Q: The target is a helix-turn-helix domain-containing protein from Halovenus, possibly just one domain of it, and the binder is a nanobody.

Target sequence: MSEHGRETTYGLEDVTAVFEAREDYAEPLTATEVADELGCSRRTALNKLHDLESETDLTSKTVGARSRVWWIPVHV

Starting nanobody: QVQLVESGGGSVQAGGSLRLSCAASGSISSFKVLAWFRQAPGKGREGVAVILGRAYYADAVKGRFTISQDNAKNTLYLQMNSLKPEDTAMYYCAANPSLKGLINYSNDDNVDYWGQGTQVTVSS

Backbone model:
Amino acid sequence: MSEHGRETTYGLEDVTAVFEAREDYAEPLTATEVADELGCSRRTALNKLHDLESETDLTSKTVGARSRVWWIPVHV
Amino acid sequence: QVQLVESGGGSVQAGGSLRLSCAASGSISSFKVLAWFRQAPGKGREGVAVILGRAYYADAVKGRFTISQDNAKNTLYLQMNSLKPEDTAMYYCAANPSLKGLINYSNDDNVDYWGQGTQVTVSS
Repeated sequence: MSEHGRETTYGLEDVTAVFEAREDYAEPLTATEVADELGCSRRTALNKLHDLESETDLTSKTVGARSRVWWIPVHV
Repeated sequence: QVQLVESGGGSVQAGGSLRLSCAASGSISSFKVLAWFRQAPGKGREGVAVILGRAYYADAVKGRFTISQDNAKNTLYLQMNSLKPEDTAMYYCAANPSLKGLINYSNDDNVDYWGQGTQVTVSS
């Protein structure tokens, strides 16, 4: 049984939808921005972003000293 | 169950232009992805241009081709300018109702609906 239903209800489709809501799918987002859109903790969003990065073309990089951003590149 | 039918192909000299059309039997505004692919003889089918939120293009056609849609007419277009012999291929309209967790349209792995194709031949 799960006492954290929000964590068990956040699939990769939910995270992907956050990026799809942007005018440009390649717009970089921070874990905090993703968490705000999902209504979950930053830690939860970060875990899902890492999962998505390992399973899809989602890409990330460090910006400045310690910020990390993610985006979905569109390959044609 | 959507049908896609391409038209507008033909033969043209290098430097010429063609406009391809793709008529859909259903509402194209309901598709997340609309695209044109092409296949030259003996090669795999490759992406040319895609609309998902905005337009994206293969490097080989950037600046020469423009993808657009007219939702009222349920039609997808490809305006092809400054045509080159290497643009010679069968051109296909493609559509997906949703993203499939992968946003790579350089090949045809993630396409749900295809048209029959229209031939474009560019002579030097």

What site does it cover?

A: The target's Glu20 on a helix, Asp24 and Tyr25 in the following loop, and its tail from Ile72 to Val76. Numbering is sequential along each chain, not by an antibody scheme. All structures and outcomes here come from comparing predicted interfaces, not from measurement.

Q: The first step is I103F, in CDR3. What happens?

A: Predicted binding is unchanged. Like isoleucine, phenylalanine rests against the target's Tyr25, Ile72 and Val74 and keeps a backbone hydrogen bond with its His75. Either hydrophobic side chain seems to serve. The starting design remains the incumbent, the best so far.

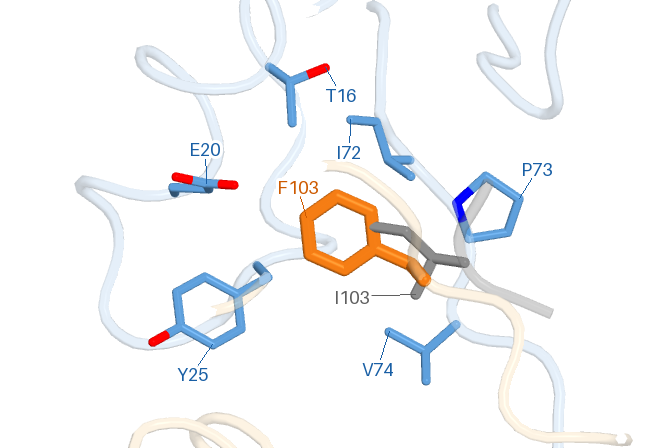
I103F near the target's Tyr25, Ile72 and Val74, with the old side chain gray, the new one orange and target residues blue. Each close-up shows one of several predicted models, with close polar atoms joined by dashes; the text counts only contacts that most of the models share.

Q: And I103F together with R54I, in CDR2?

A: This pair is predicted to bind better and becomes the incumbent. Ile54 gives up arginine's salt bridge to the target's Asp24 but still lies against it, while Phe103 also reaches the target's Ala26. Since I103F alone is neutral, R54I appears to make the difference, by itself or with phenylalanine. An exposed salt bridge may be worth little in water.

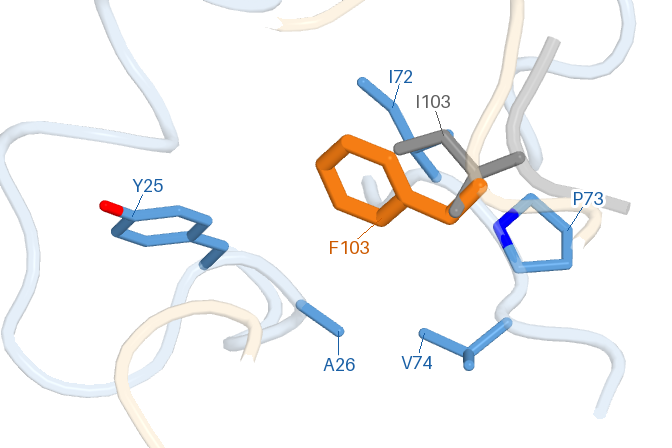
I103F among the target's Tyr25, Ala26, Ile72 and Val74.

Q: What about L102I with F103D?

A: Predicted binding is reduced, and the variant has no reliable placement. In the incumbent, Leu102 meets the target's Asp57 and Phe103 covers its hydrophobic patch. A carboxylate would be costly to bury there, though the two changes cannot be separated.

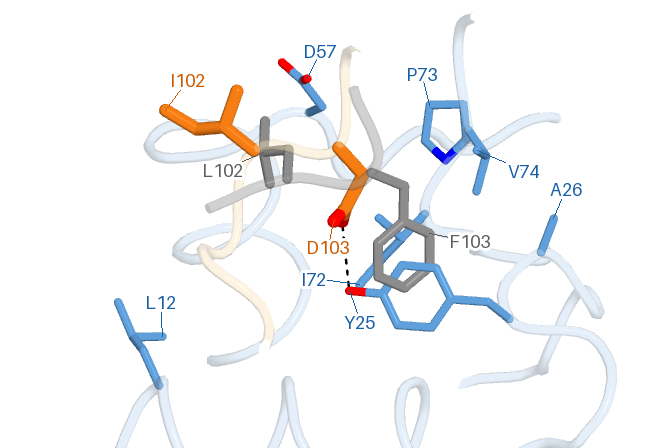
F103D and L102I near the target's Tyr25, Asp57, Ile72 and Val74.

Q: Back in CDR2, how do L52V and Y56D fare?

A: They are strongly disfavored by the calculation, which leaves the pose uncertain. The binder's Leu52 normally touches the target's Tyr25 and Val74, and its Tyr56 hydrogen-bonds to the target's Asp24. Valine has less reach and aspartate may repel Asp24, so either could contribute.

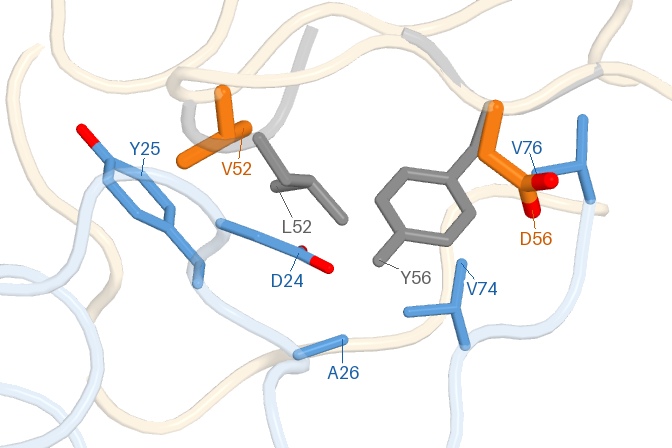
Y56D and L52V laid onto the earlier pose, near the target's Asp24, Tyr25 and Val74.

Q: What do G101L and S106T do in CDR3?

A: Predicted binding is greatly improved, making this the incumbent. Gly101 only grazes the target's Leu12, whereas leucine nestles against its Leu12, Thr56 and Ile72. Thr106 keeps serine's contacts with the target's His75 and Val76. The loop also resettles, with Leu99 reaching the target's Ile72 and Phe103 leaving its patch. Filling vacant hydrophobic space is a plausible explanation, but this step does not isolate it.

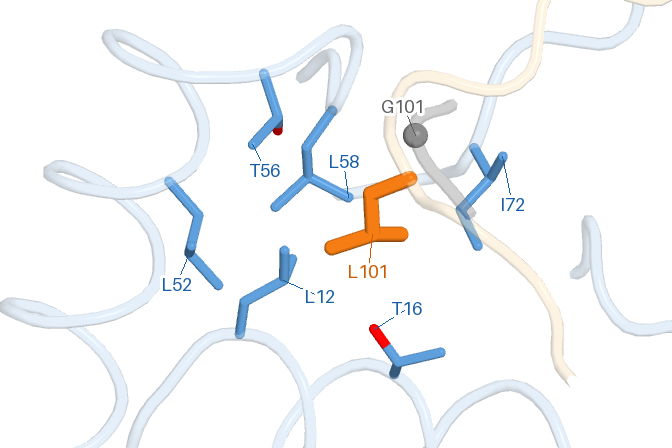
G101L near the target's Leu12, Thr56 and Ile72, with the old binder laid onto the new pose.

Q: Next, L102G with Y105F?

A: Predicted binding is about the same, so the incumbent stays. Glycine loses leucine's contact with the target's Thr56. Phe105 remains on the target's Val76, leaves its Val74 and gains a backbone hydrogen bond with its His75. Either the leucine side chain and tyrosine hydroxyl matter little, or the effects cancel.

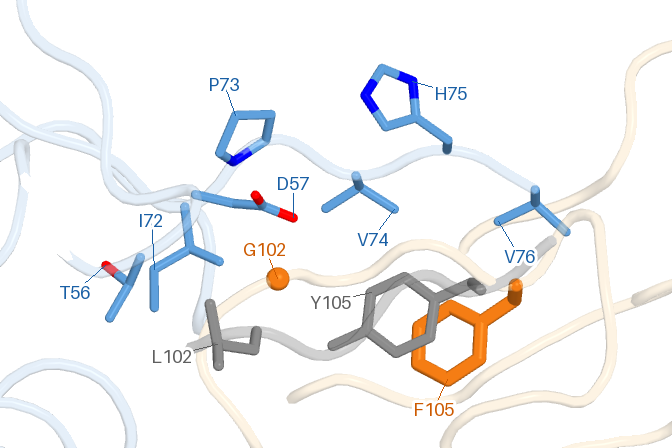
Y105F and L102G near the target's Thr56, Asp57, His75 and Val76.

Q: How about I54W and F103T?

A: The variant is predicted to bind much worse, with no dependable pose. Tryptophan may be too bulky where Ile54 meets the target's Asp24. Phe103 only brushes the target's Asp57 in the incumbent, but threonine could alter the loop's shape. The cause stays open.

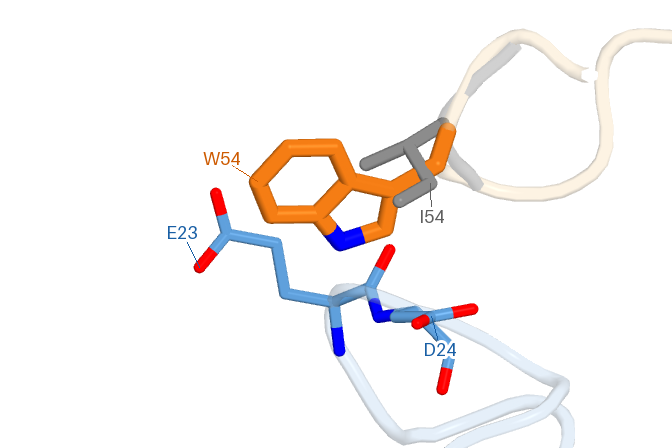
I54W laid onto the earlier pose, beside the target's Glu23 and Asp24.

Q: And L101D with L102Q?

A: The calculation strongly disfavors them. Asp101 gives up leucine's hydrophobic contacts and sits near the target's Glu20, a like charge. Gln102 finds no lasting partner, and the binder's Lys32 loses the target's Glu20 and Tyr25. Repulsion and lost packing probably both contribute.

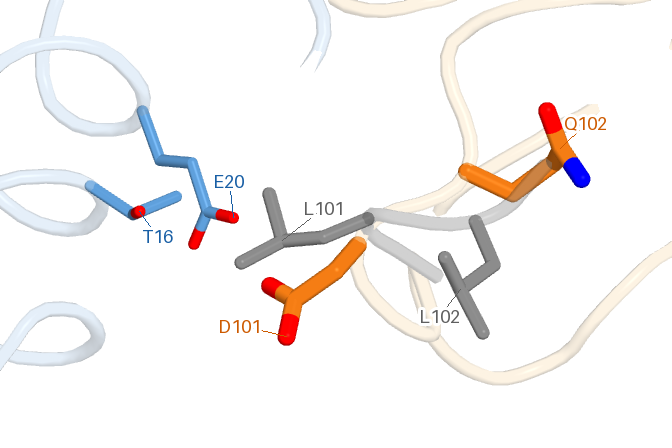
L101D and L102Q near the target's Thr16 and Glu20, with the old binder laid onto the new pose.

Q: What does A58I do by itself, in CDR2?

A: Predicted binding is sharply reduced. Both alanine and isoleucine touch the target's Val76, so the contacts do not explain it. There may be too little room for a branched side chain.

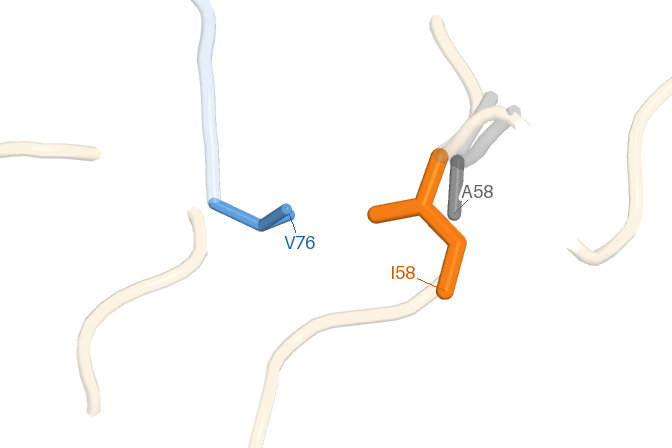
A58I beside the target's Val76.

Q: What about L52Y?

A: It is predicted to bind worse. Tyrosine keeps leucine's contacts with the target's Tyr25 and Val74 and adds its Ala26, but the binder's Leu99, Leu102 and Thr106 each lose some packing. The larger ring may nudge CDR3 out of place.

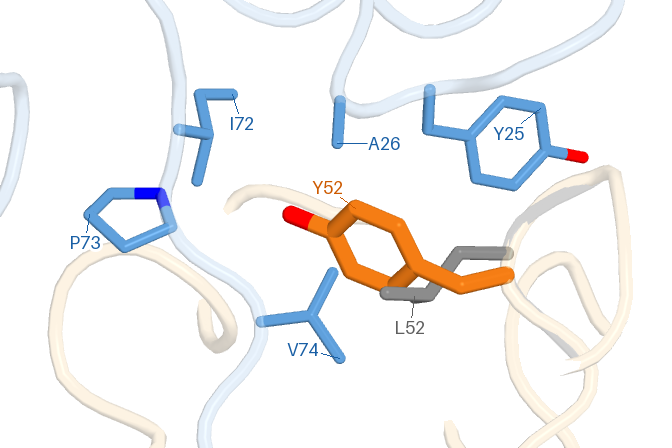
L52Y near the target's Tyr25, Ala26 and Val74.

Q: And L101T?

A: It is disfavored by the calculation. Threonine keeps the target's Thr56 but no longer reaches its Leu12 or Ile72. This single change supports the inference that binder position 101 needs a longer hydrophobic side chain.

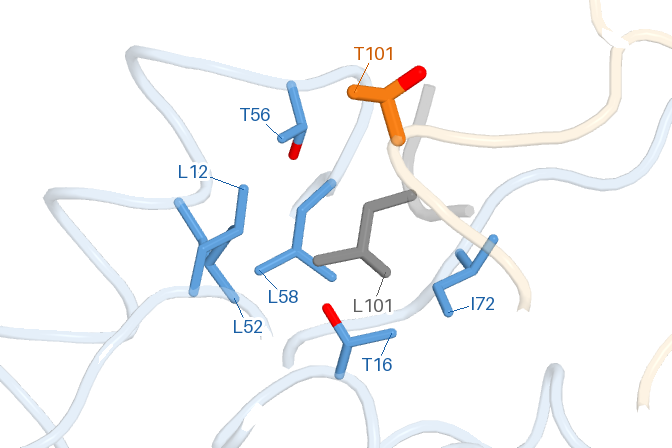
L101T near the target's Leu12, Thr56 and Ile72.

Q: Next door, what does L102P do?

A: Predicted binding is improved, and proline is carried forward. It trades leucine's contact with the target's Thr56 for a light touch on its Asp57. Phe103 regains the target's Val74, while Leu99 loses its Ile72. With so little direct contact, proline may help by restraining the loop.

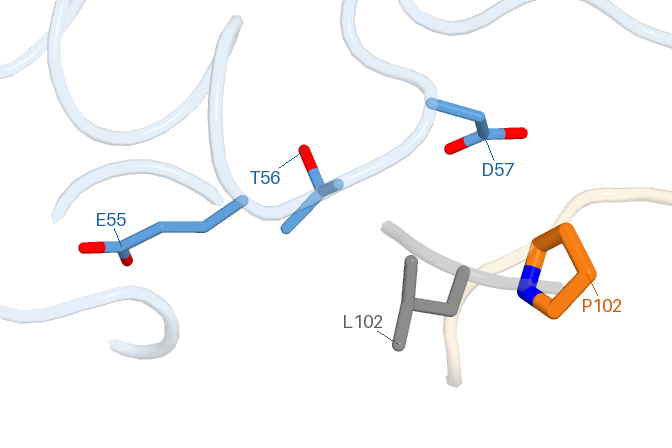
L102P beside the target's Thr56 and Asp57.

Q: How do A58T and L99V fare together?

A: They are predicted to bind much worse. Thr58 still touches the target's Val76, but Val99 keeps only the target's Tyr25, losing leucine's reach to its Thr16 and Glu20. The shorter side chain may hurt, as may branching at binder position 58, given A58I.

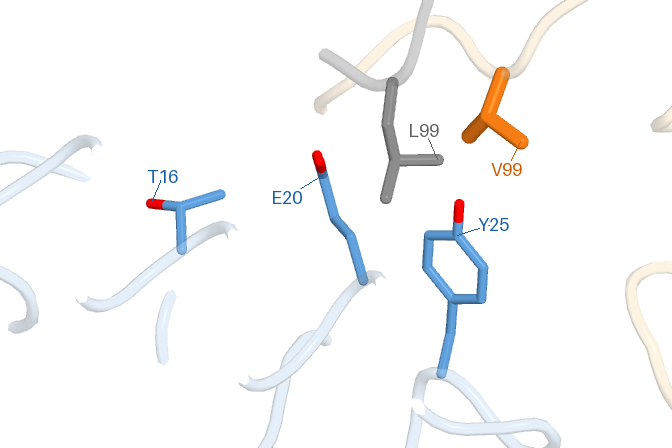
L99V near the target's Thr16, Glu20 and Tyr25.

Q: What about Y57H, in CDR2?

A: The calculation favors it, and it becomes the incumbent. Both rings hardly touch the target's Val76, so direct contact offers no explanation. The effect may be indirect: the binder's Val50 and Tyr105 now pack against Val76 as its Ala58 recedes, and Leu101 reaches the target's Thr16.

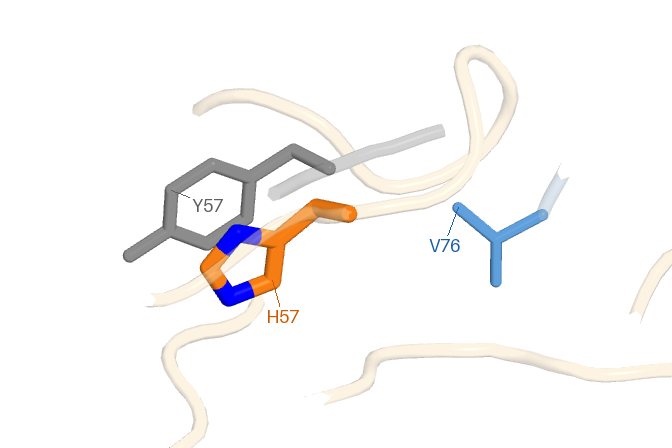
Y57H near the target's Val76.

Q: And S98W, in CDR3?

A: Predicted binding is greatly reduced. Serine just skims the target's Glu20, and tryptophan makes no stable target contact. Phe103 gains contacts, but the binder's Lys32 loses its packing and hydrogen bond with the target's Tyr25. The bulky ring may disturb the neighboring loops.

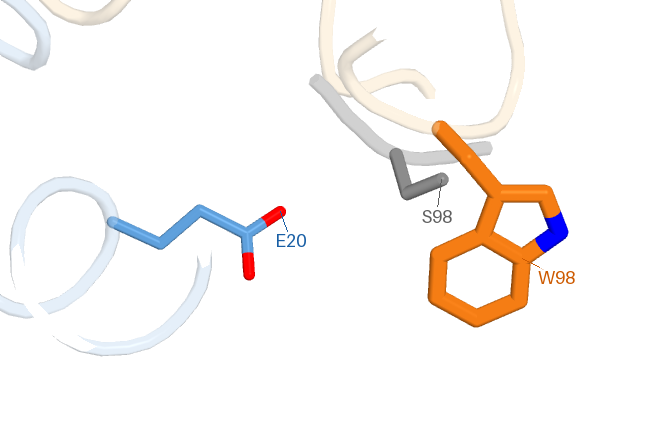
S98W near the target's Glu20.

Q: What do A58Y and L99K do?

A: The pair is strongly disfavored by the calculation, and no trustworthy pose emerges. Tyrosine adds bulk where Ala58 lies just off the target's Val76. Lysine might seem to suit the target's Glu20, but it replaces a leucine that packs against that residue and the target's Thr16. Either change could be responsible.

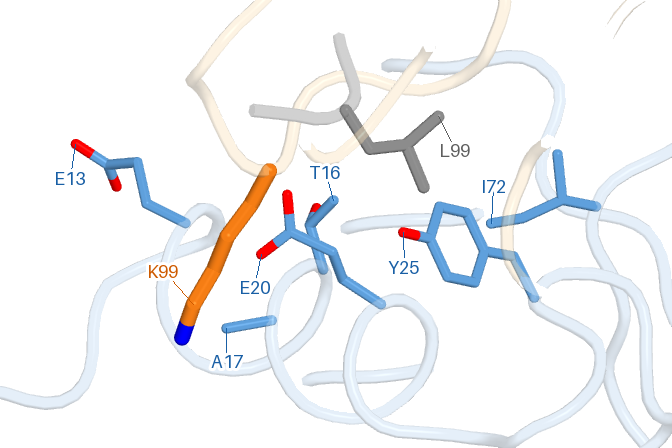
L99K laid onto the earlier pose, near the target's Thr16, Glu20 and Tyr25.

Q: Which design comes out best overall?

A: The one carrying R54I, Y57H, G101L, L102P, I103F and S106T. It is predicted to bind far better than the start, with a confidently modelled interface.

Final sequence: QVQLVESGGGSVQAGGSLRLSCAASGSISSFKVLAWFRQAPGKGREGVAVILGIAYHADAVKGRFTISQDNAKNTLYLQMNSLKPEDTAMYYCAANPSLKLPFNYTNDDNVDYWGQGTQVTVSS

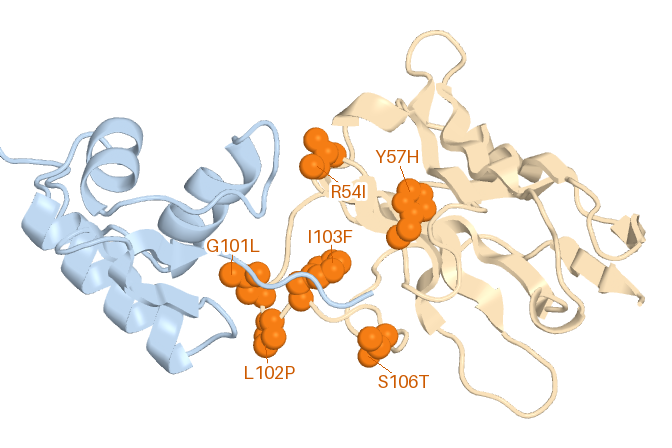
The final complex, with the target pale blue, the binder pale orange and side chains that differ from the start as orange spheres.

Q: So what does this target want from a binder?

A: The predictions favor hydrophobic packing of the right size, supported by backbone hydrogen bonds. In CDR3, that means leucine at 101 against the target's Thr16, Thr56 and Ile72, and probably leucine at 99 along its Thr16 and Glu20. Proline suits 102, ahead of a hydrophobic residue at 103, while Tyr105 and Thr106 lie along the target's His75 and Val76.

In CDR2, they favor Leu52 against the target's Tyr25 and Val74, isoleucine over arginine at 54, and histidine at 57. The best design also keeps the binder's Tyr56 hydrogen-bonded to the target's Asp24, and its Lys32, in CDR1, against the target's Glu20 and Tyr25.

They argue against extra bulk at binder positions 52, 58 and 98, and against a short polar side chain at 101. Aspartate at 56, 101 or 103 also looks unsuitable for this acidic, partly hydrophobic surface, although each appears only alongside another change.